Client: My target is a cobalamin biosynthesis protein from Bacillales, possibly just one domain.

Target: MTTWNLSETKHHVLICNGSSCMRKGGEEATQAFRDEITKLDLDSTIHTTRTRCNGRCKDACVAIVYPEGTWYKGLTPELSREIVQQHLVKGEIVEEAVIYQYENNSFTPPVNSKSIKGIEKPVKENV

Starting nanobody, numbered sequentially: DVQLVESGGGLVQPGGSLRLSCAASESIFISKPMAWYRQGPGEQRELVAVISLRGYSLYADSVKGRFTISRDNAKNMVYLLMSNLRPEDTAVYYCNRGGRDPWGQGTQVTVSS

Backbone model:
């Protein structure tokens, strides 16, 4: 059991380890993410969390990067390393893999995105 | 305890070369990546290159193939060898440990005919 000091953290990455993402190589993608972070001596500034399902299973494997709120799809070991190098080190979002960006007080797909829209959430009643 | 002193800047003609140096105090230098950033007039500070403790490096696309970052861990020194300089490389150059305080004064590089 570990309680990390996160005061120096500049990015928090949530890596989906839900069933669909794990079937699509989520373990290998997670390890590639973490290995690249360690290789670049970034463990104190980039924190990763394995999550259960994030509700985007047709985009498996997904990762979410904070503070920007960027959602990525189709993680492979290669894409995981690219996200670390381009986004987390260089500040350049890997545009072709983005599902959602946080802009204008909302999460929206990028312009010209071919992202799956997904199922509308039901309206809940006040009772 | 962490101090950063950049040096080696100057005026150079296009196509020329410069070698920047960064002296860091004996702080946590060996446990962190070191980087060079630059800031042109009216611009935000941008990453130029980064090097890990074990020597793995990454470069901004605009300088790849022209700049080389290196470090001497025994001396707590970081270097940036800049070759084939262009006017667009004109900026104040800073070394830093991952984009965090403290920052040094920087060293001015001016590339001009």
């Amino acid at each position: 059991m570990t309680t990390w000091n996160l005061s120096e953290t500049k990015h928090h990455v949530l890596i989906c380890n839900g069933s669909s993402c794990m079937r699509k190589g989520g373990e290998e993608a997670t390890q590639a993410f973490r290995d690249e972070i360690t290789k670049l001596d970034l463990d104190s500034t980039i924190h990763t969390t394995r999550t259960r399902c994030n509700g985007r299973c047709k985009d498996a494997c997904v990762a979410i990067v904070y503070p920007e709120g960027t959602w990525y799809k189709g993680l492979t070991p290669e894409l995981s390393r690219e996200i670390v190098q381009q986004h987390l080190v260089k500040g350049e979002i890997v545009e072709e893999a983005v599902i959602y960006q946080y802009e204008n007080n909302s999460f929206t797909p990028p312009v010209n995105s071919k992202s799956i829209k997904g199922i509308e959430k039901p309206v809940k009643e006040n009772v | 305890d962490v101090q950063l002193v950049e040096s080696g800047g100057g005026l150079v003609q296009p196509g020329g070369s410069l070698r920047l140096s960064c002296a860091a105090s004996e702080s946590i230098f060996i446990s962190k990546p070191m980087a060079w950033y630059r800031q042109g007039p009216g611009e935000q500070r941008e990453l130029v290159a980064v090097i890990s403790l074990r020597g793995y490096s990454l470069y901004a696309d605009s300088v790849k193939g022209r700049f080389t970052i290196s470090r001497d861990n025994a001396k707590n020194m970081v270097y940036l060898l800049m070759s084939n300089l262009r006017p667009e490389d004109t900026a104040v150059y800073y070394c830093n440990r991952g984009g965090r305080d403290p920052w040094g004064q920087g060293t001015q590089v001016t590339v001009s005919s």

Where is the site?

Consultant: It spans helical target residues, including K39, L40 and V89, and loop residues, including E8, K10 and D41. All structures here, and every verdict on binding, are computed rather than measured.

Client: In the nanobody's CDR2, Y56 rests against target K39 and L40, and Y59's backbone hydrogen-bonds to target K90. Should Y56T with Y59F go into affinity maturation?

Consultant: No; predicted binding falls sharply, and the variant has no reliable placement. Threonine may be too short to replace the ring, while phenylalanine could keep the backbone bond.

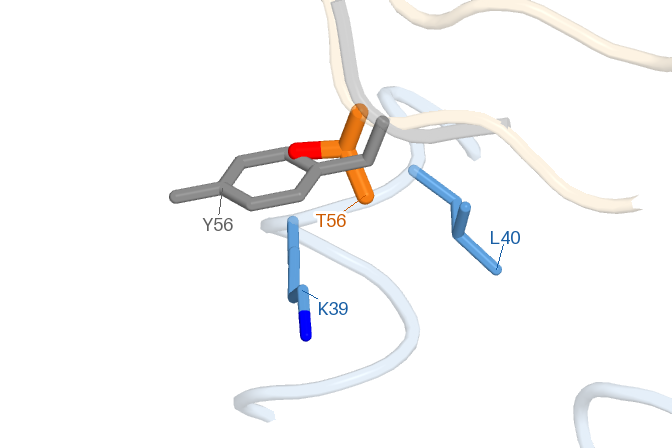
Y56T beside target K39 and L40, with the old side chain gray, the new orange and target residues blue. In every panel, a dashed line is a polar contact in that particular model; some don't hold up in repeat predictions, and the text doesn't count them.

Client: CDR1's K32 hydrogen-bonds to target S44. Weaker or stronger with K32N and Y56H?

Consultant: Much weaker in the prediction, again without a trustworthy pose. Both variants remove Y56, making it the suspect.

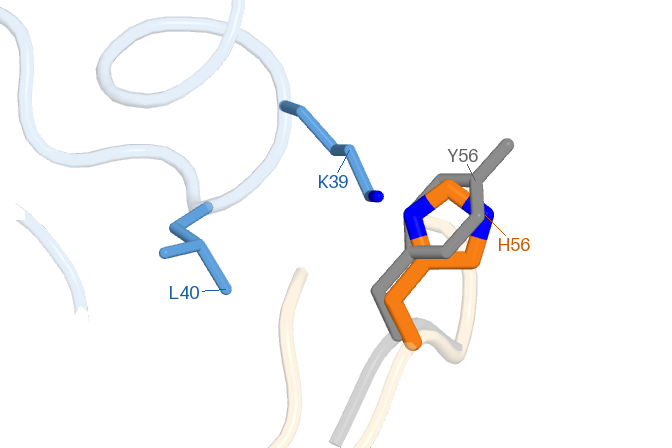
Y56H, laid onto the earlier pose, near target K39 and L40.

Client: L53's backbone bonds to target D41. In CDR3, G99 grazes target K10, while R100 salt-bridges target E8 but sits near K10's like charge. How do L53S, G99L and R100F look?

Consultant: Promising: predicted binding improves, making this the running best. S53 adds a second hydrogen bond to target D41, L99 meets target L42 and V89, and F100 lies against target K10, H11 and T45. Added burial and less repulsion probably outweigh the lost salt bridge.

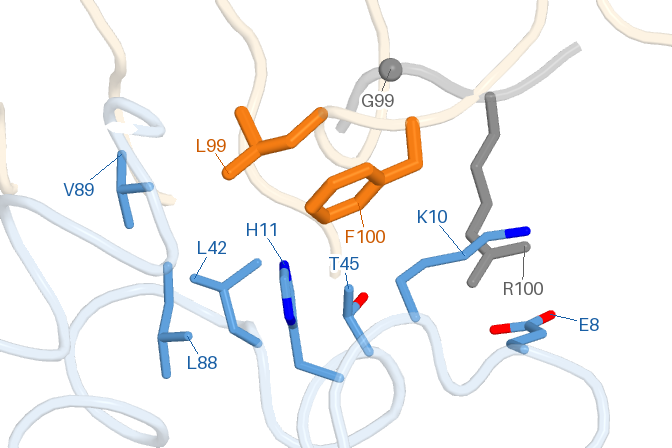
R100F and G99L among target E8, K10, H11, L42, T45 and V89.

Client: S31 skims target D41, and G98 skims target L42 and T45. Should S31G with G98L go forward?

Consultant: Yes; they seem to boost binding and join the running best. L98 takes over target L42 and V89 from L99, and binder R97 gains a salt bridge to target E8. G31 still hardly touches, so leucine covering that hydrophobic patch is the likelier cause.

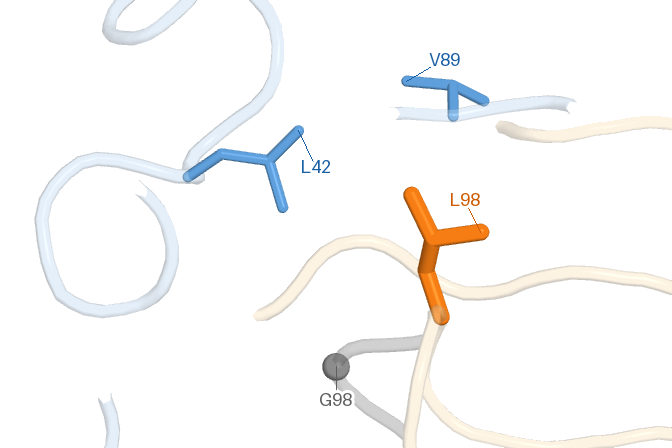
G98L beside target L42 and V89.

Client: K32 now only brushes target D41 and S44, and L98 covers that patch. Weaker or stronger with K32R and L98Y?

Consultant: Weaker, as modelled. Yet R32 bonds to target E8 and S44, and Y98 keeps the patch while hydrogen-bonding to the target backbone at L88 and V89. The contacts don't explain the loss.

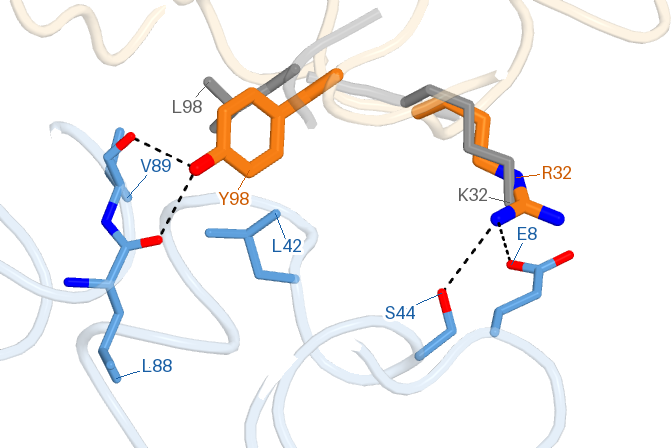
L98Y and K32R with target E8, L42, S44, L88 and V89.

Client: Besides contacting target K39 and L40, Y56 now hydrogen-bonds to target E36 and Q85. L99 touches target T45, and L98 the patch. How do Y56H, L98F and L99E look?

Consultant: Poor; predicted binding deteriorates. F98 holds the patch and E99 shifts to target K10, but H56 retains only target K39. Histidine probably lacks tyrosine's reach.

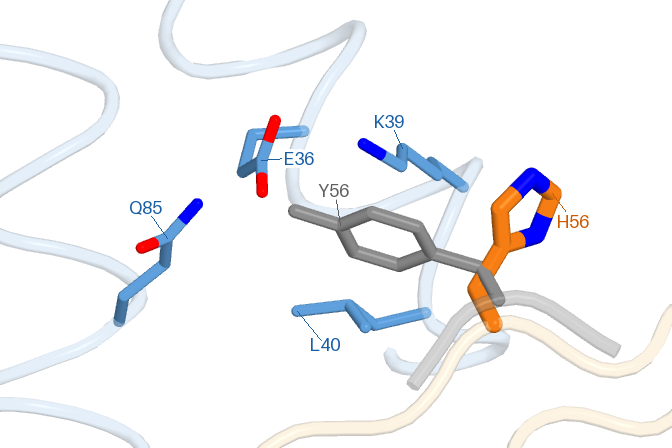
Y56H near target E36, K39, L40 and Q85.

Client: At those same contacts of Y56 and L98, should Y56Q with L98T go forward?

Consultant: No; they seem to undermine binding severely, leaving no dependable pose. Both give up nonpolar surface, which target L40, L42 and V89 presumably need covered.

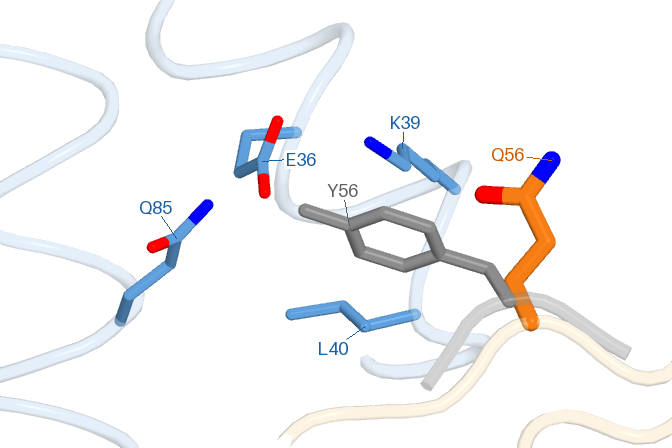
Y56Q near target E36, K39, L40 and Q85.

Client: S53 bonds to target D41, L58 leans on target L40 and Q85, and L99 on target T45. Weaker or stronger with S53H, L58H and L99D?

Consultant: Far weaker, by prediction, with the placement uncertain. Losing serine's hydroxyl or either leucine's greasy surface could be responsible.

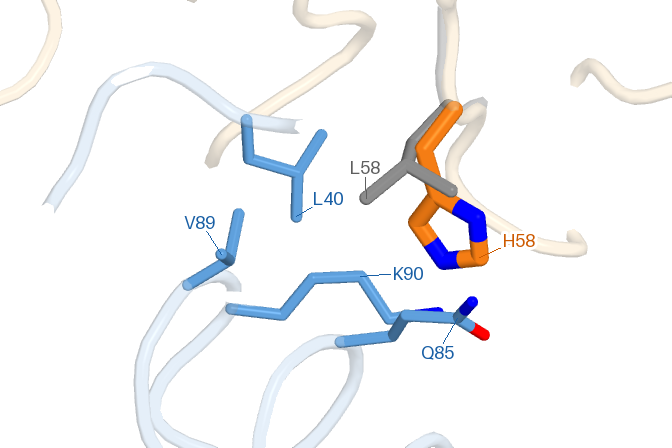
L58H among target L40, Q85, V89 and K90.

Client: R54 hydrogen-bonds to target T38's backbone, R97 pairs with target E8, and L98 covers the patch. How do R54F, R97S and L98A look?

Consultant: Very poor; computed binding drops steeply. F54 and A98 only graze the target, and S97 makes no lasting contact. Three interactions vanish together, so the blame can't be assigned.

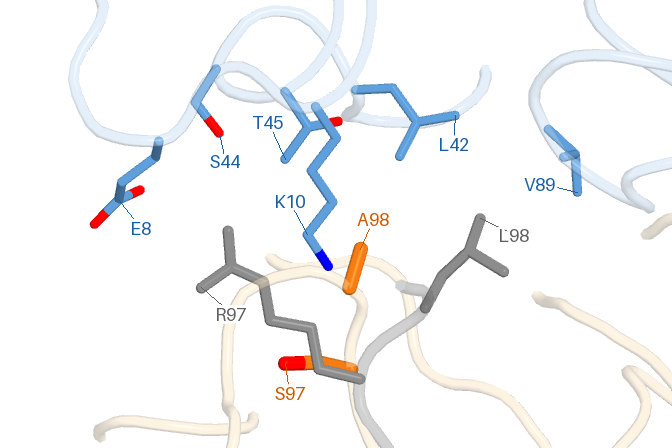
L98A and R97S near target E8, K10, L42, T45 and V89.

Client: Starting again from R54's bond and L98's patch, should R54W with L98I go forward?

Consultant: No; binding appears to suffer badly. W54 lies along target K39 and bonds to its backbone, but I98 touches only target L42, and binder L47 also loses target V89. Isoleucine's earlier branching may leave V89 uncovered, though tryptophan's bulk could contribute.

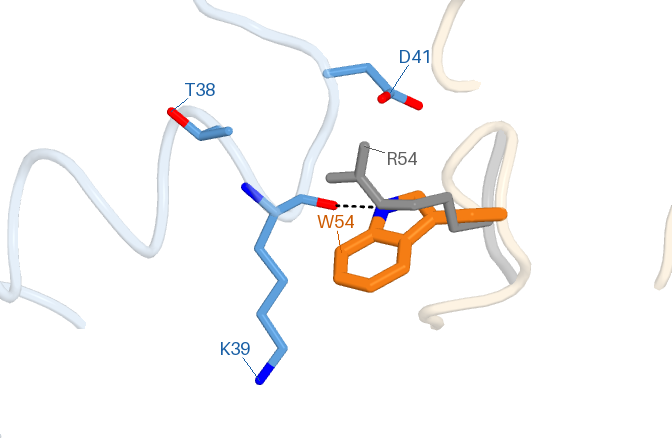
R54W beside target T38, K39 and D41.

Client: K32 brushes target D41 and S44, while Y56 has its four partners. Weaker or stronger with K32G and Y56H?

Consultant: Predicted weaker. G32 gives up little, whereas H56 again loses target E36, L40 and Q85, the likelier cost.

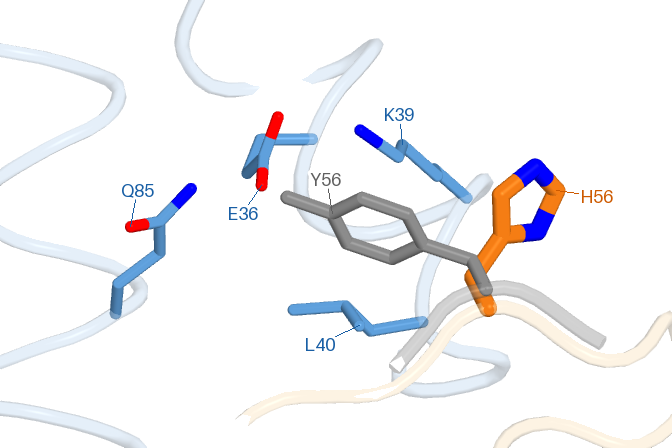
Y56H with target E36, K39, L40 and Q85.

Client: S52 bonds to target K39's backbone and touches target L40; R97 pairs with target E8. How do S52D and R97H look?

Consultant: Very poor; modelled binding collapses, and no convincing pose emerges. Aspartate may resist burial beside a carbonyl and a leucine, and mostly neutral histidine is unlikely to keep the salt bridge.

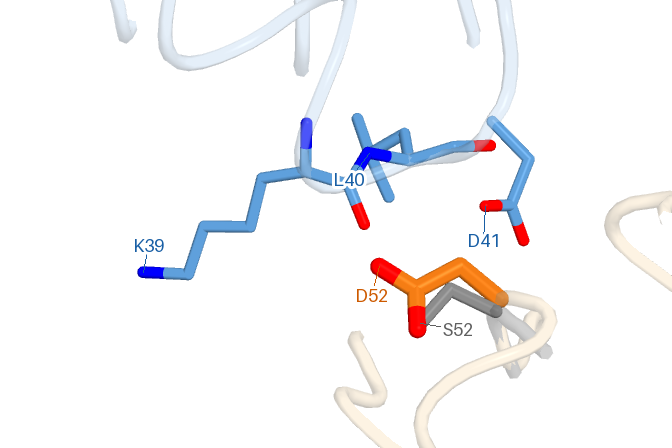
S52D, laid onto the earlier pose, near target K39, L40 and D41.

Client: CDR3's D101 just grazes target K10, and Y56 has its usual partners. Should Y56Q with D101Y go forward?

Consultant: No; they seem to weaken binding greatly. Y101 finds no stable partner and Q56 keeps only target K39, suggesting that a flexible amide can't replace the ring and hydroxyl.

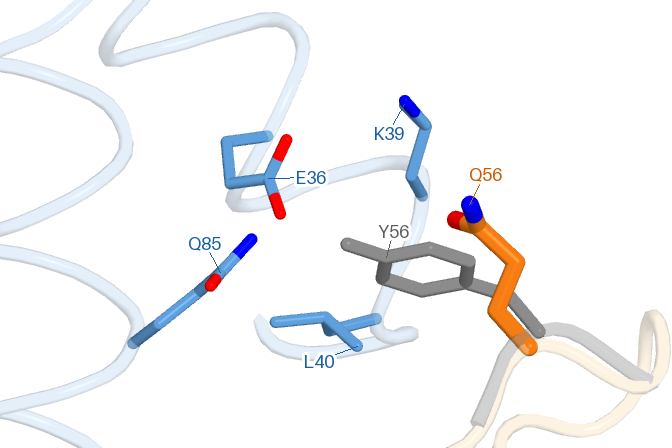
Y56Q beside target E36, K39, L40 and Q85.

Client: CDR1's I28 has no regular target contact, and D101 grazes target K10. Weaker or stronger with I28T and D101G?

Consultant: Stronger, as predicted, so this becomes the running best. Neither new residue holds onto the target, but F100 gains contact with target E8 and K10. Glycine may let CDR3 settle closer, though the two mutations aren't separated.

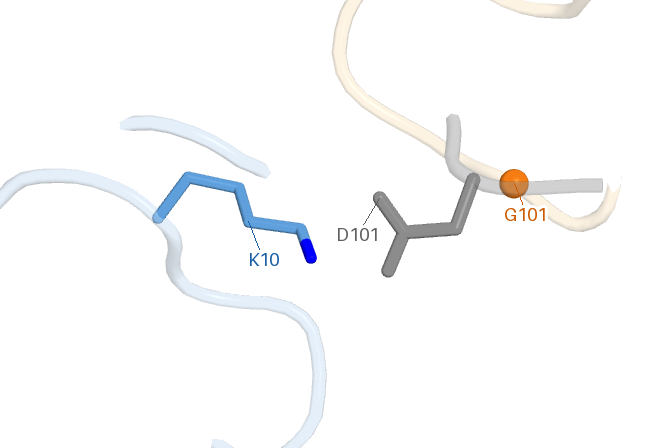
D101G near target K10.

Client: K32 skims target D41, Y56 keeps its partners, and L99 now touches target K10 and T45. How do K32N, Y56H and L99M look?

Consultant: Poor; expected binding declines. M99 adds target V89, but H56 keeps only target K39, and binder P33 loses target L42. The missing tyrosine again seems costly.

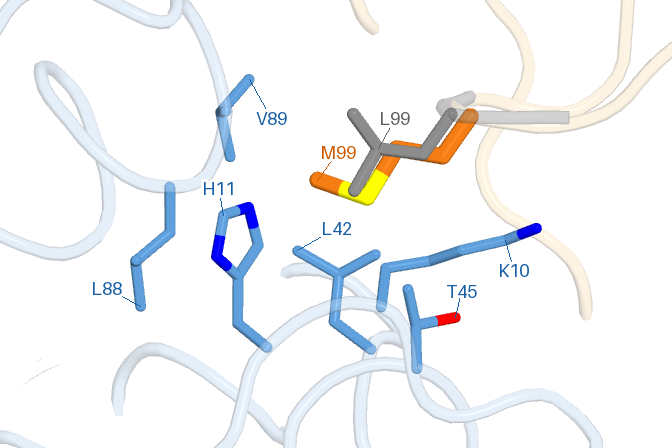
L99M among target K10, L42, T45 and V89.

Client: K32 and R54 now each only brush target D41. Should K32N with R54K go forward?

Consultant: Optional; predicted binding seems unaffected, and the running best stays. N32 remains marginal and K54 has no persistent contact. That tolerance points to Y56H in the earlier losses involving K32N.

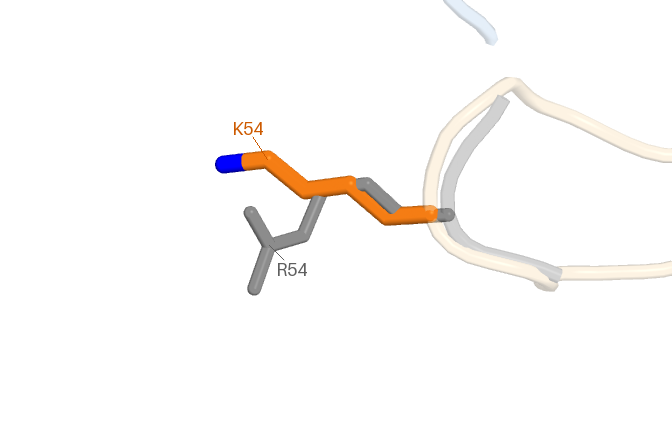
R54K, with no target residue close enough to draw.

Client: Which design is best overall?

Consultant: The one carrying I28T, S31G, L53S, G98L, G99L, R100F and D101G. It is predicted to bind far better than the start, with moderate confidence in the interface.

Final sequence: DVQLVESGGGLVQPGGSLRLSCAASESTFIGKPMAWYRQGPGEQRELVAVISSRGYSLYADSVKGRFTISRDNAKNMVYLLMSNLRPEDTAVYYCNRLLFGPWGQGTQVTVSS

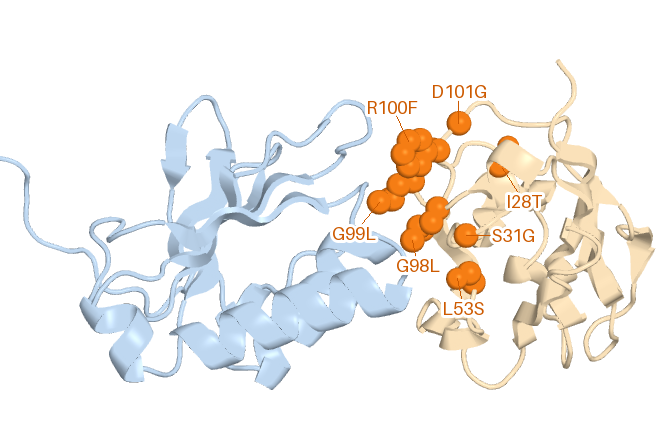
The final complex, target pale blue and binder pale orange, with changed side chains as orange spheres.

Client: What does this target want from a binder?

Consultant: The predictions favor two hydrophobic anchors: Y56 and L58 over target L40, with the tyrosine bonding to target E36 and Q85, and L98 on target L42 and V89. Binder L99 and F100 cover target K10 and T45, while binder L47 and P33 add nonpolar contact.

Around these, they favor small serines at binder 52 and 53, the latter bonding to target D41, glycine at 101, and salt bridges from R97 to target E8 and D61 to target K90. Binder 32 and 54 tolerate mild substitutions.

Avoid replacing Y56 or L98, since every such variant is predicted to bind worse, and be wary of acids at 52 or 99, aromatics at 54, and histidine at 53, 58 or 97. Mutations always come in combination here, so each single-position preference is an inference.